# Fitting a helical minibinder to a DUF2141 domain

How can helices grip a surface made largely of loops and strands? This site, on a DUF2141 domain-containing protein from Undibacterium, mixes greasy side chains, lysines and loops rich in glycine and proline. A binder must cover the nonpolar parts without leaving polar groups buried and unpaired.

Target sequence: MKSIVTLFGAVALGLSLTSGAARAGELSVEVQGLTEMKGNLLVAVFNQKGQWLKQATLNKKTEVTQKVMSVQFDNLPEGEYAVSVFHDLNGNGRLDSNPVGMPIEPYGFSNNAPSNFGPPSYDAAKITLDQAKTVISIRVN

Starting binder, 72 residues: DDFENIWFDMSLENGRRLLRLARESGDPRLLRLLESMHQSWREYIAANDDDDEDARALYEDLESFLRAFRRQ

Computed backbone of the complex, before any changes:
Amino acid sequence: MKSIVTLFGAVALGLSLTSGAARAGELSVEVQGLTEMKGNLLVAVFNQKGQWLKQATLNKKTEVTQKVMSVQFDNLPEGEYAVSVFHDLNGNGRLDSNPVGMPIEPYGFSNNAPSNFGPPSYDAAKITLDQAKTVISIRVN
Amino acid sequence: DDFENIWFDMSLENGRRLLRLARESGDPRLLRLLESMHQSWREYIAANDDDDEDARALYEDLESFLRAFRRQ
């Protein structure tokens, strides 16, 4: 349509006004490997590489009530994200490795990125949100 | 919120503990674990443009220890 470019330009401007940051979607984080139905599941979502595992963009804390939990985040702009999860079994808000018998609390990352005595990289944990709803699965160990 | 850095803080503390154990015991079986940890921190620092002083200090301590151990 020969005048479509001009007409679509005007329509595109109209759509841009109605859909500015409206290209946002849902992220559902399914957490597997929960073995104890107590304490809290701590889920942190990051979208700044330089703040990976230091300062989350969003986070949620929810009571663990079943072996597979889902945590949903709404209104996330399209883009790249990484997710960390932590099962705070005793509710102290810390991941203890205390040798006096405190349990080692389970954790995991998006893409099930491995962590061998050091942090996984943001690039290893990175996921892309480009749909109305994105579901990821993270196994805690 | 405080919990978003829990895993990062734990990794630093575990790294310090493992390095201390290696220094005190002299156990060469810990070398492979220390090398894996050193590589993970190298990749993290490089990939995240992170200038965390504690992470860098641990990385440098690991590098110094591994260099000295290999010379024995």

Every structure and outcome here is computed, and no binding has been measured. Each round edits the baseline, the best binder so far, and is judged against it.

## Round 1: L33F and S40F

In the binder's second helix, Leu33 rests on the target's Phe117 and Ser40 on its Gly118. Which direction does predicted binding move with L33F and S40F?

Prediction: Sharply downward. No reliable pose emerges. Added bulk may crowd this target loop, though either ring could be responsible.

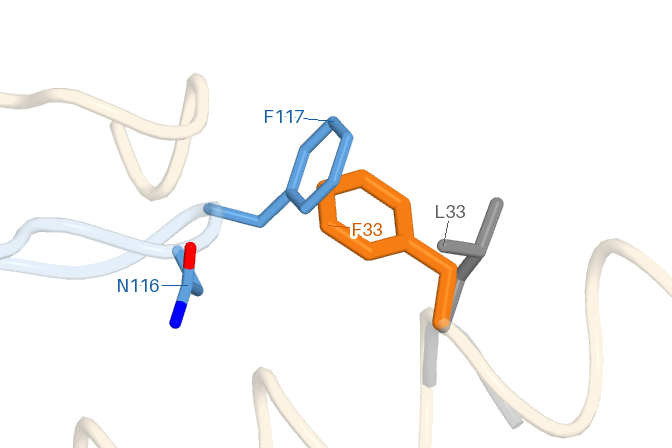
L33F near target Asn116 and Phe117, overlaid on the earlier pose, with the old side chain gray, the new one orange and target residues blue. Here and below, any dashes link polar atoms that lie close in one sampled model; some don't hold up in repeat predictions, and the text doesn't count them.

## Round 2: I6Y and W7V

In the binder's first helix, Ile6 packs against target Phe86 and Gly93 through Leu95, while Trp7 spreads across a patch including Leu53, Tyr107, Phe109 and Pro119. Statement: I6Y with W7V would impair modelled recognition. True?

Prediction: Not true; recognition stays about steady, and the baseline stands. Tyr6 keeps target Phe86, Val7 keeps Phe109, and binder Asn14 loses its hydrogen bond to target Ser97. Tryptophan's broad reach seems dispensable, unless the tyrosine compensates.

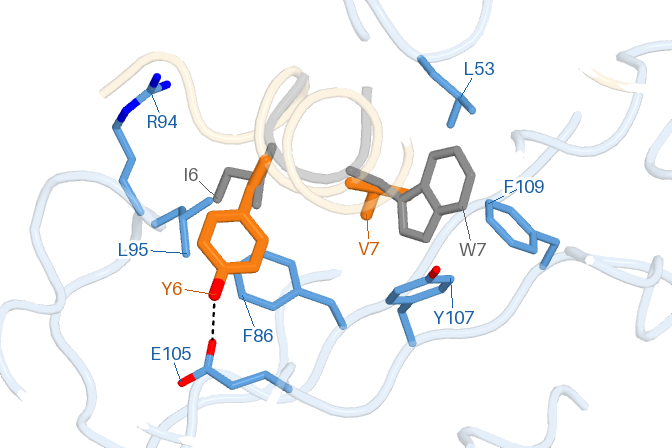
I6Y and W7V among target Phe86, Leu95, Tyr107 and Phe109.

## Round 3: S11R and M37Q

Binder Ser11, in the first helix, grazes target Gly118 and Pro119; Met37, in the second, lies against target Phe117. Are S11R and M37Q likely to make the binder stickier?

Prediction: No, likely far less sticky. The binder's placement becomes uncertain. Both edits bring strongly polar groups to a mostly nonpolar surface, a plausible cost.

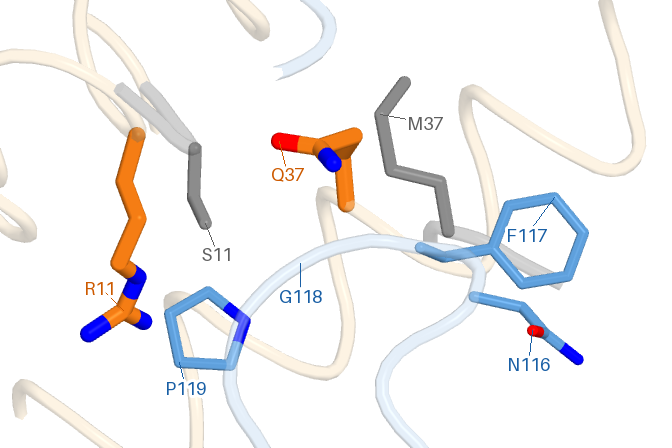
S11R and M37Q beside target Asn116 through Pro119.

## Round 4: W41M

Trp41, in the binder's second helix, covers target Gly118 and Pro119. Which way does predicted binding move with W41M?

Prediction: Steeply downward, with no dependable pose. Methionine is hydrophobic too, so the position probably needs tryptophan's broad, rigid face, a shape that suits packing on proline.

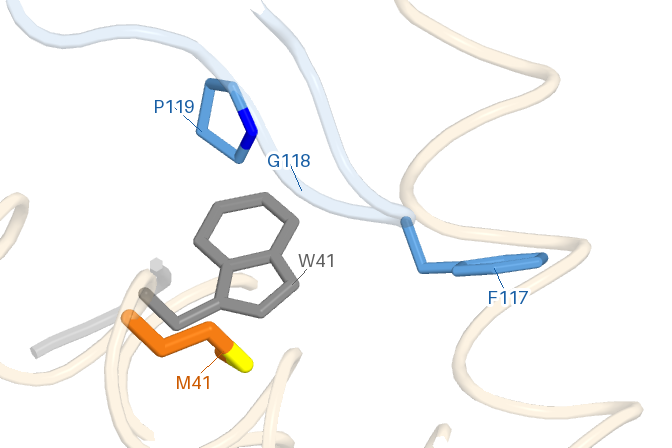
W41M, overlaid on the earlier pose, by target Gly118 and Pro119.

## Round 5: D1Y and M37Y

Asp1, at the binder's tip, brushes target Asn59, and Met37 packs on target Phe117. Statement: D1Y with M37Y would impair modelled recognition. True?

Prediction: True, recognition would be impaired. The pose is doubtful. Flexible, nonpolar methionine may fit Phe117 better than tyrosine or glutamine does, but neither replacement is tested alone.

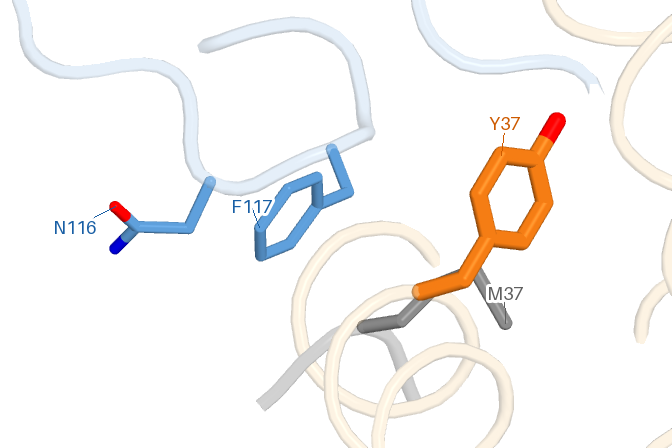
M37Y near target Asn116 and Phe117.

## Round 6: N14F and N48T

Asn14, in the binder's first helix, hydrogen bonds to target Ser97; Asn48, in a binder loop, leans on target Trp52. Are N14F and N48T likely to make the binder stickier?

Prediction: Yes, likely stickier, and both enter the baseline. Phe14 packs against target Gly101, Met102 and Phe117, while Thr48 meets Gly50. Binder Ser36 gains a hydrogen bond to the target's Asn116 backbone. Burying a greasy patch plausibly outweighs the lost serine bond, though the edits' shares are unknown.

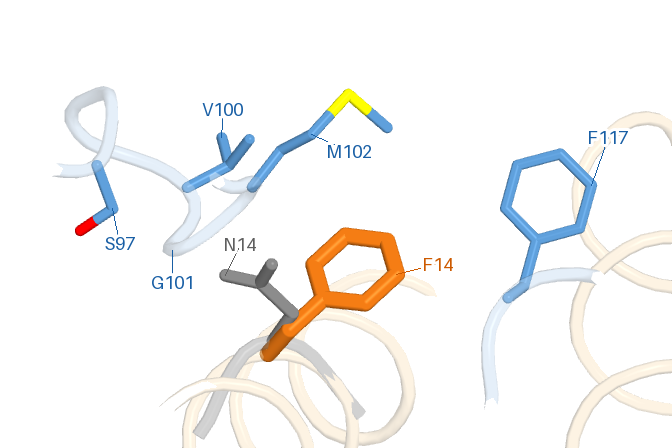
N14F among target Ser97, Gly101, Met102 and Phe117.

## Round 7: E4K and M10L

In the binder's first helix, Glu4 touches target Phe46, Gln55 and Ala56 and hydrogen bonds to Asn59. Met10 sits on target Leu95. Where does predicted binding go with E4K and M10L?

Prediction: Downward. Leu10 keeps its partner, but Lys4 shifts to target Lys54 and Gln55, and binder Phe3, Asn5 and Trp7 shed contacts. Repulsion between the lysines could contribute, as could leucine's different shape.

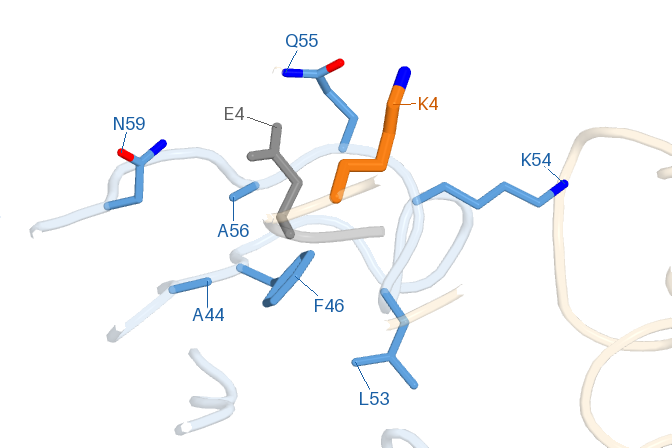
E4K near target Lys54, Gln55, Ala56 and Asn59.

## Round 8: Y44R

Tyr44, in the binder's second helix, packs on target Trp52 and Pro119 and hydrogen bonds to the Trp52 backbone. Statement: Y44R would impair modelled recognition. True?

Prediction: True, and severely. No convincing complex forms. Arginine can donate hydrogen bonds, but probably cannot reproduce a ring that packs while holding its hydroxyl in position.

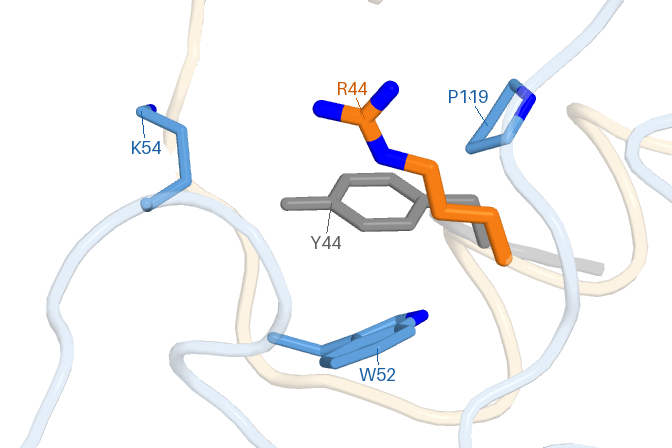
Y44R, overlaid on the earlier pose, near target Trp52, Lys54 and Pro119.

## Round 9: R17S and D52N

Arg17, in the binder's first helix, lies along target Val100, and binder loop residue Asp52 forms a salt bridge with target Lys54. Are R17S and D52N likely to make the binder stickier?

Prediction: No, likely less sticky. Ser17 scarcely reaches Val100, Asn52 finds no lasting partner, and binder Phe3 loses some packing. Shorter reach and lost charge pairing are both credible causes.

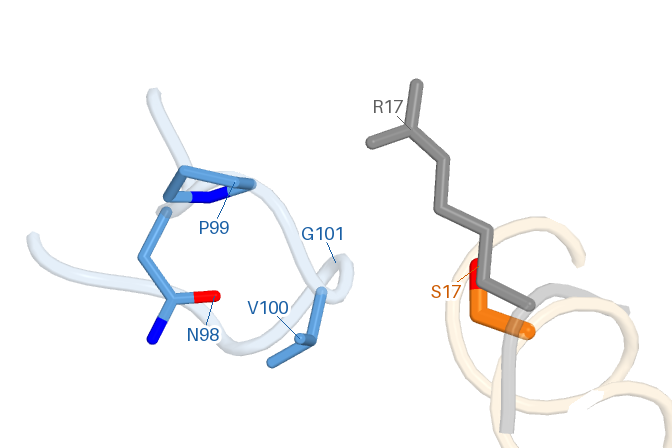
R17S beside target Asn98 through Gly101.

## Round 10: N5S and W7I

Binder Asn5 touches target Lys54, and Trp7 still spans the patch around target Tyr107 and Phe109. Which direction does predicted binding move with N5S and W7I?

Prediction: Upward, so both carry forward. Ser5 stays on Lys54, Ile7 packs on Phe109, and binder Ser40 gains a hydrogen bond to the target's Asn116 backbone. A compact hydrophobe may let the helices seat better, consistent with valine being tolerated earlier, but Ser5 could also contribute.

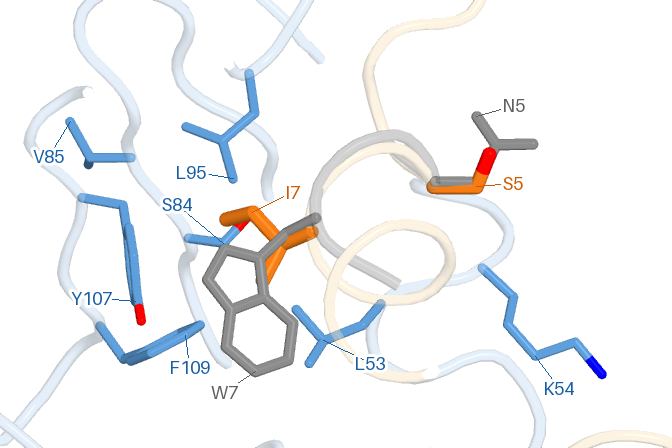
N5S and W7I near target Lys54, Leu95, Tyr107 and Phe109.

## Round 11: I6Q

Binder Ile6 now packs on target Phe86, Arg94 and Leu95. Statement: I6Q would impair modelled recognition. True?

Prediction: Not true; recognition would improve, and Gln6 joins the baseline. It still packs on Phe86 and Arg94 and adds hydrogen bonds to the target backbone at Gly93 and Leu95. Binder Ile7 and Met10 gain packing on target Leu95 and Pro103, respectively. The amide probably satisfies backbone groups that isoleucine could only cover.

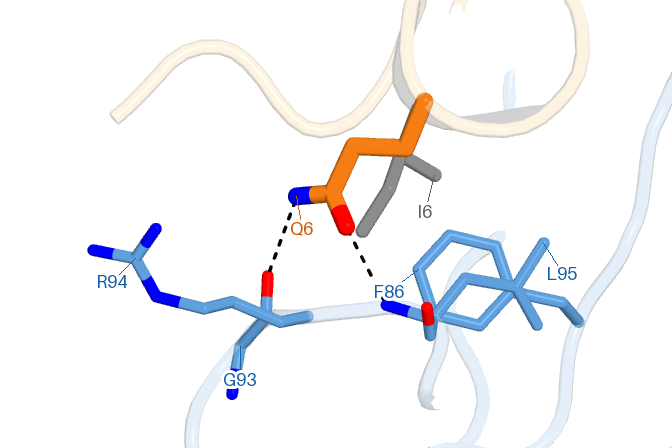
I6Q with target Phe86, Gly93, Arg94 and Leu95.

## Round 12: F3I and W41F

Phe3, early in the binder's first helix, rests on target Leu42, Val43, Asn59 and Phe86. Trp41 packs on target Pro119. Are F3I and W41F likely to make the binder stickier?

Prediction: No, likely much less sticky. Phe41 keeps Pro119, but Ile3 retains only Leu42 and Phe86, and binder Glu4 loses its bond to Asn59. Both smaller side chains may fill their sites less completely.

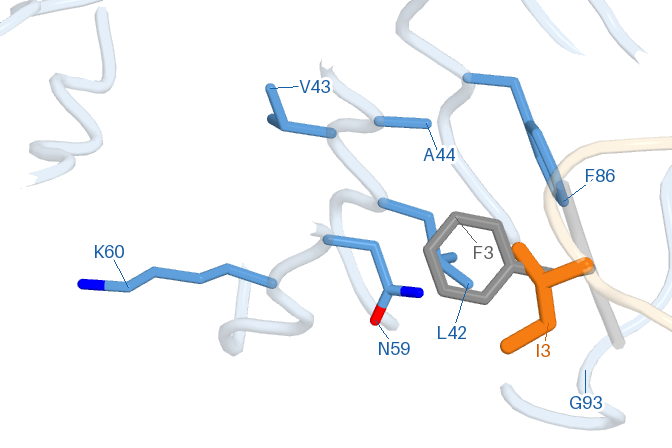
F3I near target Leu42, Val43, Asn59 and Phe86.

## Round 13: S11M and A47E

Binder Ser11 skims target Pro119, while Ala47, ending the second helix, lightly touches target Lys49 and Ser121 through Asp123. Which way does predicted binding move with S11M and A47E?

Prediction: Nowhere; it stays roughly flat, and neither edit is kept. Met11 packs on target Tyr107, Phe109, Gly118 and Pro119. Glu47 hydrogen bonds to the target backbone at Tyr122 and Asp123, but approaches Asp123's negative charge. Repulsion, and the loss of binder Ser40's backbone bond, may offset the gains.

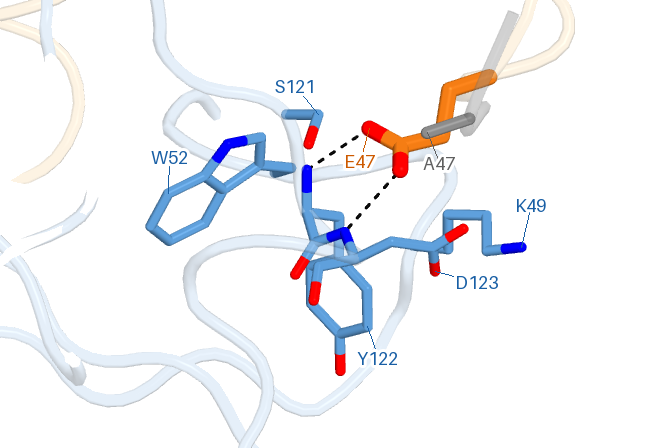
A47E beside target Lys49, Ser121, Tyr122 and Asp123.

## Round 14: S11V

Binder Ser11 makes only glancing contact with target Pro119. Statement: S11V would impair modelled recognition. True?

Prediction: True, recognition would suffer. Val11 packs on target Gly118 and Pro119, so the contacts do not explain the decline. Since the larger methionine is tolerated alongside A47E, valine's branching, awkward in a helix, is a likelier cause than size.

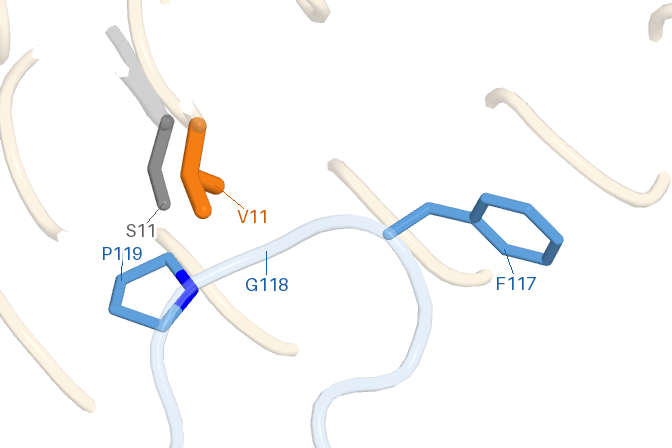
S11V by target Phe117, Gly118 and Pro119.

## Round 15: S40A and W41F

Binder Ser40 bonds to the target's Asn116 backbone and touches Gly118; Trp41 lies on target Pro119. Are S40A and W41F likely to make the binder stickier?

Prediction: No, likely less sticky. Both positions keep their packing partners, but alanine cannot make serine's hydrogen bond. That loss or the smaller ring may outweigh packing gained elsewhere.

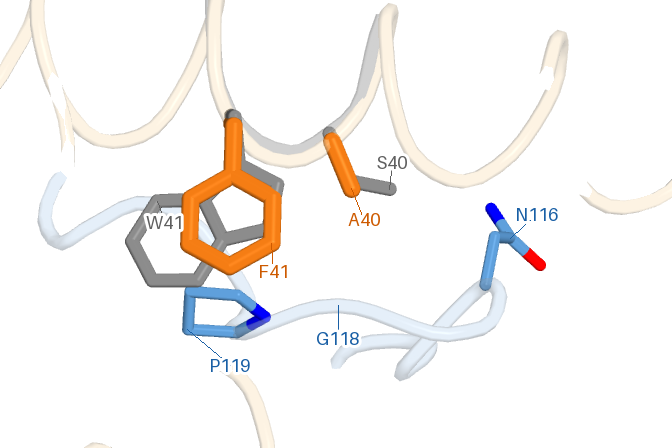
S40A and W41F against target Asn116, Gly118 and Pro119.

## Round 16: S5A and W41M

Binder Ser5 contacts target Lys54, and Trp41 contacts target Pro119. Where does predicted binding go with S5A and W41M?

Prediction: Far downward, without a trustworthy pose. W41M alone does the same to an earlier baseline, making it the likely cause here.

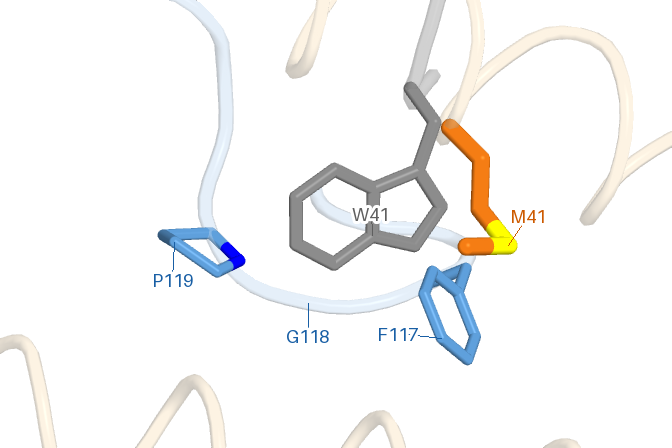
W41M near target Phe117, Gly118 and Pro119.

## Round 17: F3D and A47G

Binder Phe3 covers target Leu42, Val43, Asn59 and Phe86, while Ala47 grazes the target around Lys49 and Tyr122. Statement: F3D with A47G would impair modelled recognition. True?

Prediction: True, recognition would weaken. Asp3 makes no stable contact, and Gly47 remains marginal. A carboxylate is probably ill suited to this greasy patch, and glycine may also loosen the helix end.

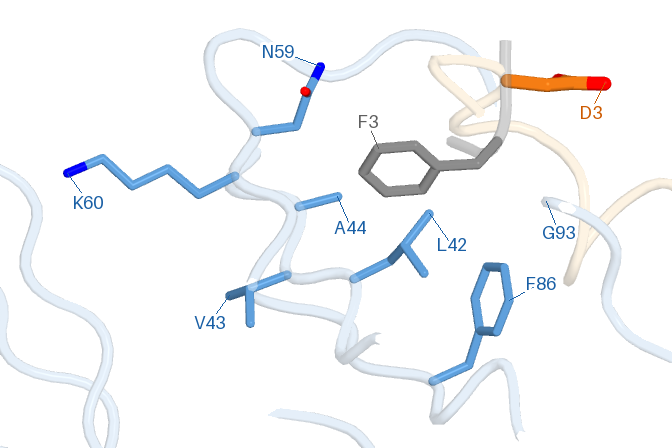
F3D near target Leu42, Val43, Asn59 and Phe86.

## Round 18: F3I

Binder Phe3 reaches from target Leu42 and Phe86 to Val43 and Asn59. Is F3I alone likely to make the binder stickier?

Prediction: No, likely less sticky. Ile3 loses Val43 and Asn59, while binder Glu4 loses its bond to Asn59 and Ile7 leaves target Leu95. The ring's reach appears to matter. The steeper drop in round 12 suggests that W41F adds its own cost.

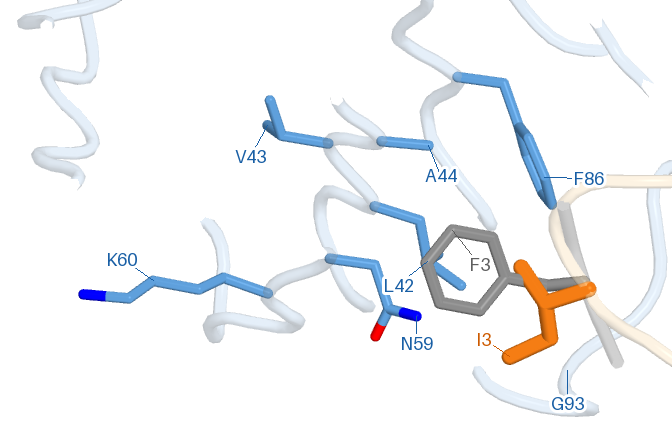
F3I among target Leu42, Val43, Asn59 and Phe86.

## Round 19: E4G

Binder Glu4 packs on target Ala56 and hydrogen bonds to its backbone and to Asn59. Which direction does predicted binding move with E4G?

Prediction: Nowhere much, so Glu4 stays. Gly4 only brushes the target, while binder Phe3 adds packing on target Ala44 and Lys60, and Met10 on Tyr107. The glutamate's bonds may be worth little, or that packing may replace them.

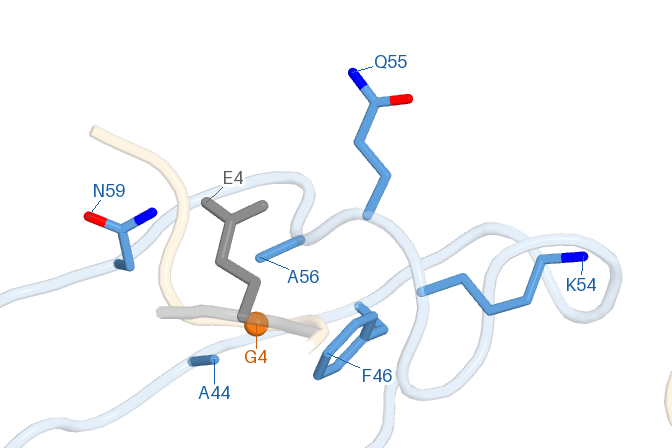
E4G near target Phe46, Ala56 and Asn59.

## What this target wants

The best design comes from round 11 and carries N5S, I6Q, W7I, N14F and N48T. It is predicted to bind far better than the start, with a confidently modelled interface.

Final sequence: DDFESQIFDMSLEFGRRLLRLARESGDPRLLRLLESMHQSWREYIAATDDDDEDARALYEDLESFLRAFRRQ

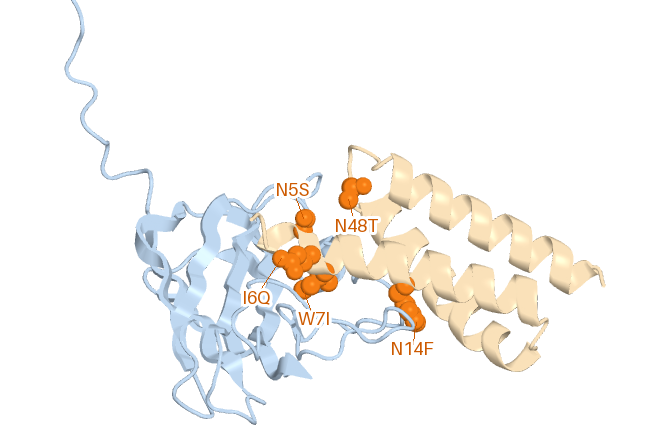
The final complex, with the target pale blue, the binder pale orange and side chains that differ from the start as orange spheres.

On the binder's first helix, the predictions favor an aromatic Phe3 over target Leu42 and Phe86, and a Gln6 amide paired with the target's Gly93 and Leu95 backbone. They also support a compact Ile7 against target Phe109 and a Phe14 ring by target Met102 and Phe117, although each arrives with a partner edit.

On the second helix, they favor Trp41 on target Pro119 and Tyr44 packing and hydrogen bonding at target Trp52. Paired edits more tentatively support keeping binder Leu33 and Met37 on target Phe117, a small polar Ser40, a long Arg17, and an acidic Asp52 opposite target Lys54.

The predictions argue against shrinking binder Phe3 or Trp41, replacing Tyr44 with arginine, or placing valine at position 11. Extra contacts alone earn nothing: the favored side chains appear to fit the nonpolar patches and pair with the backbone exposed beside them.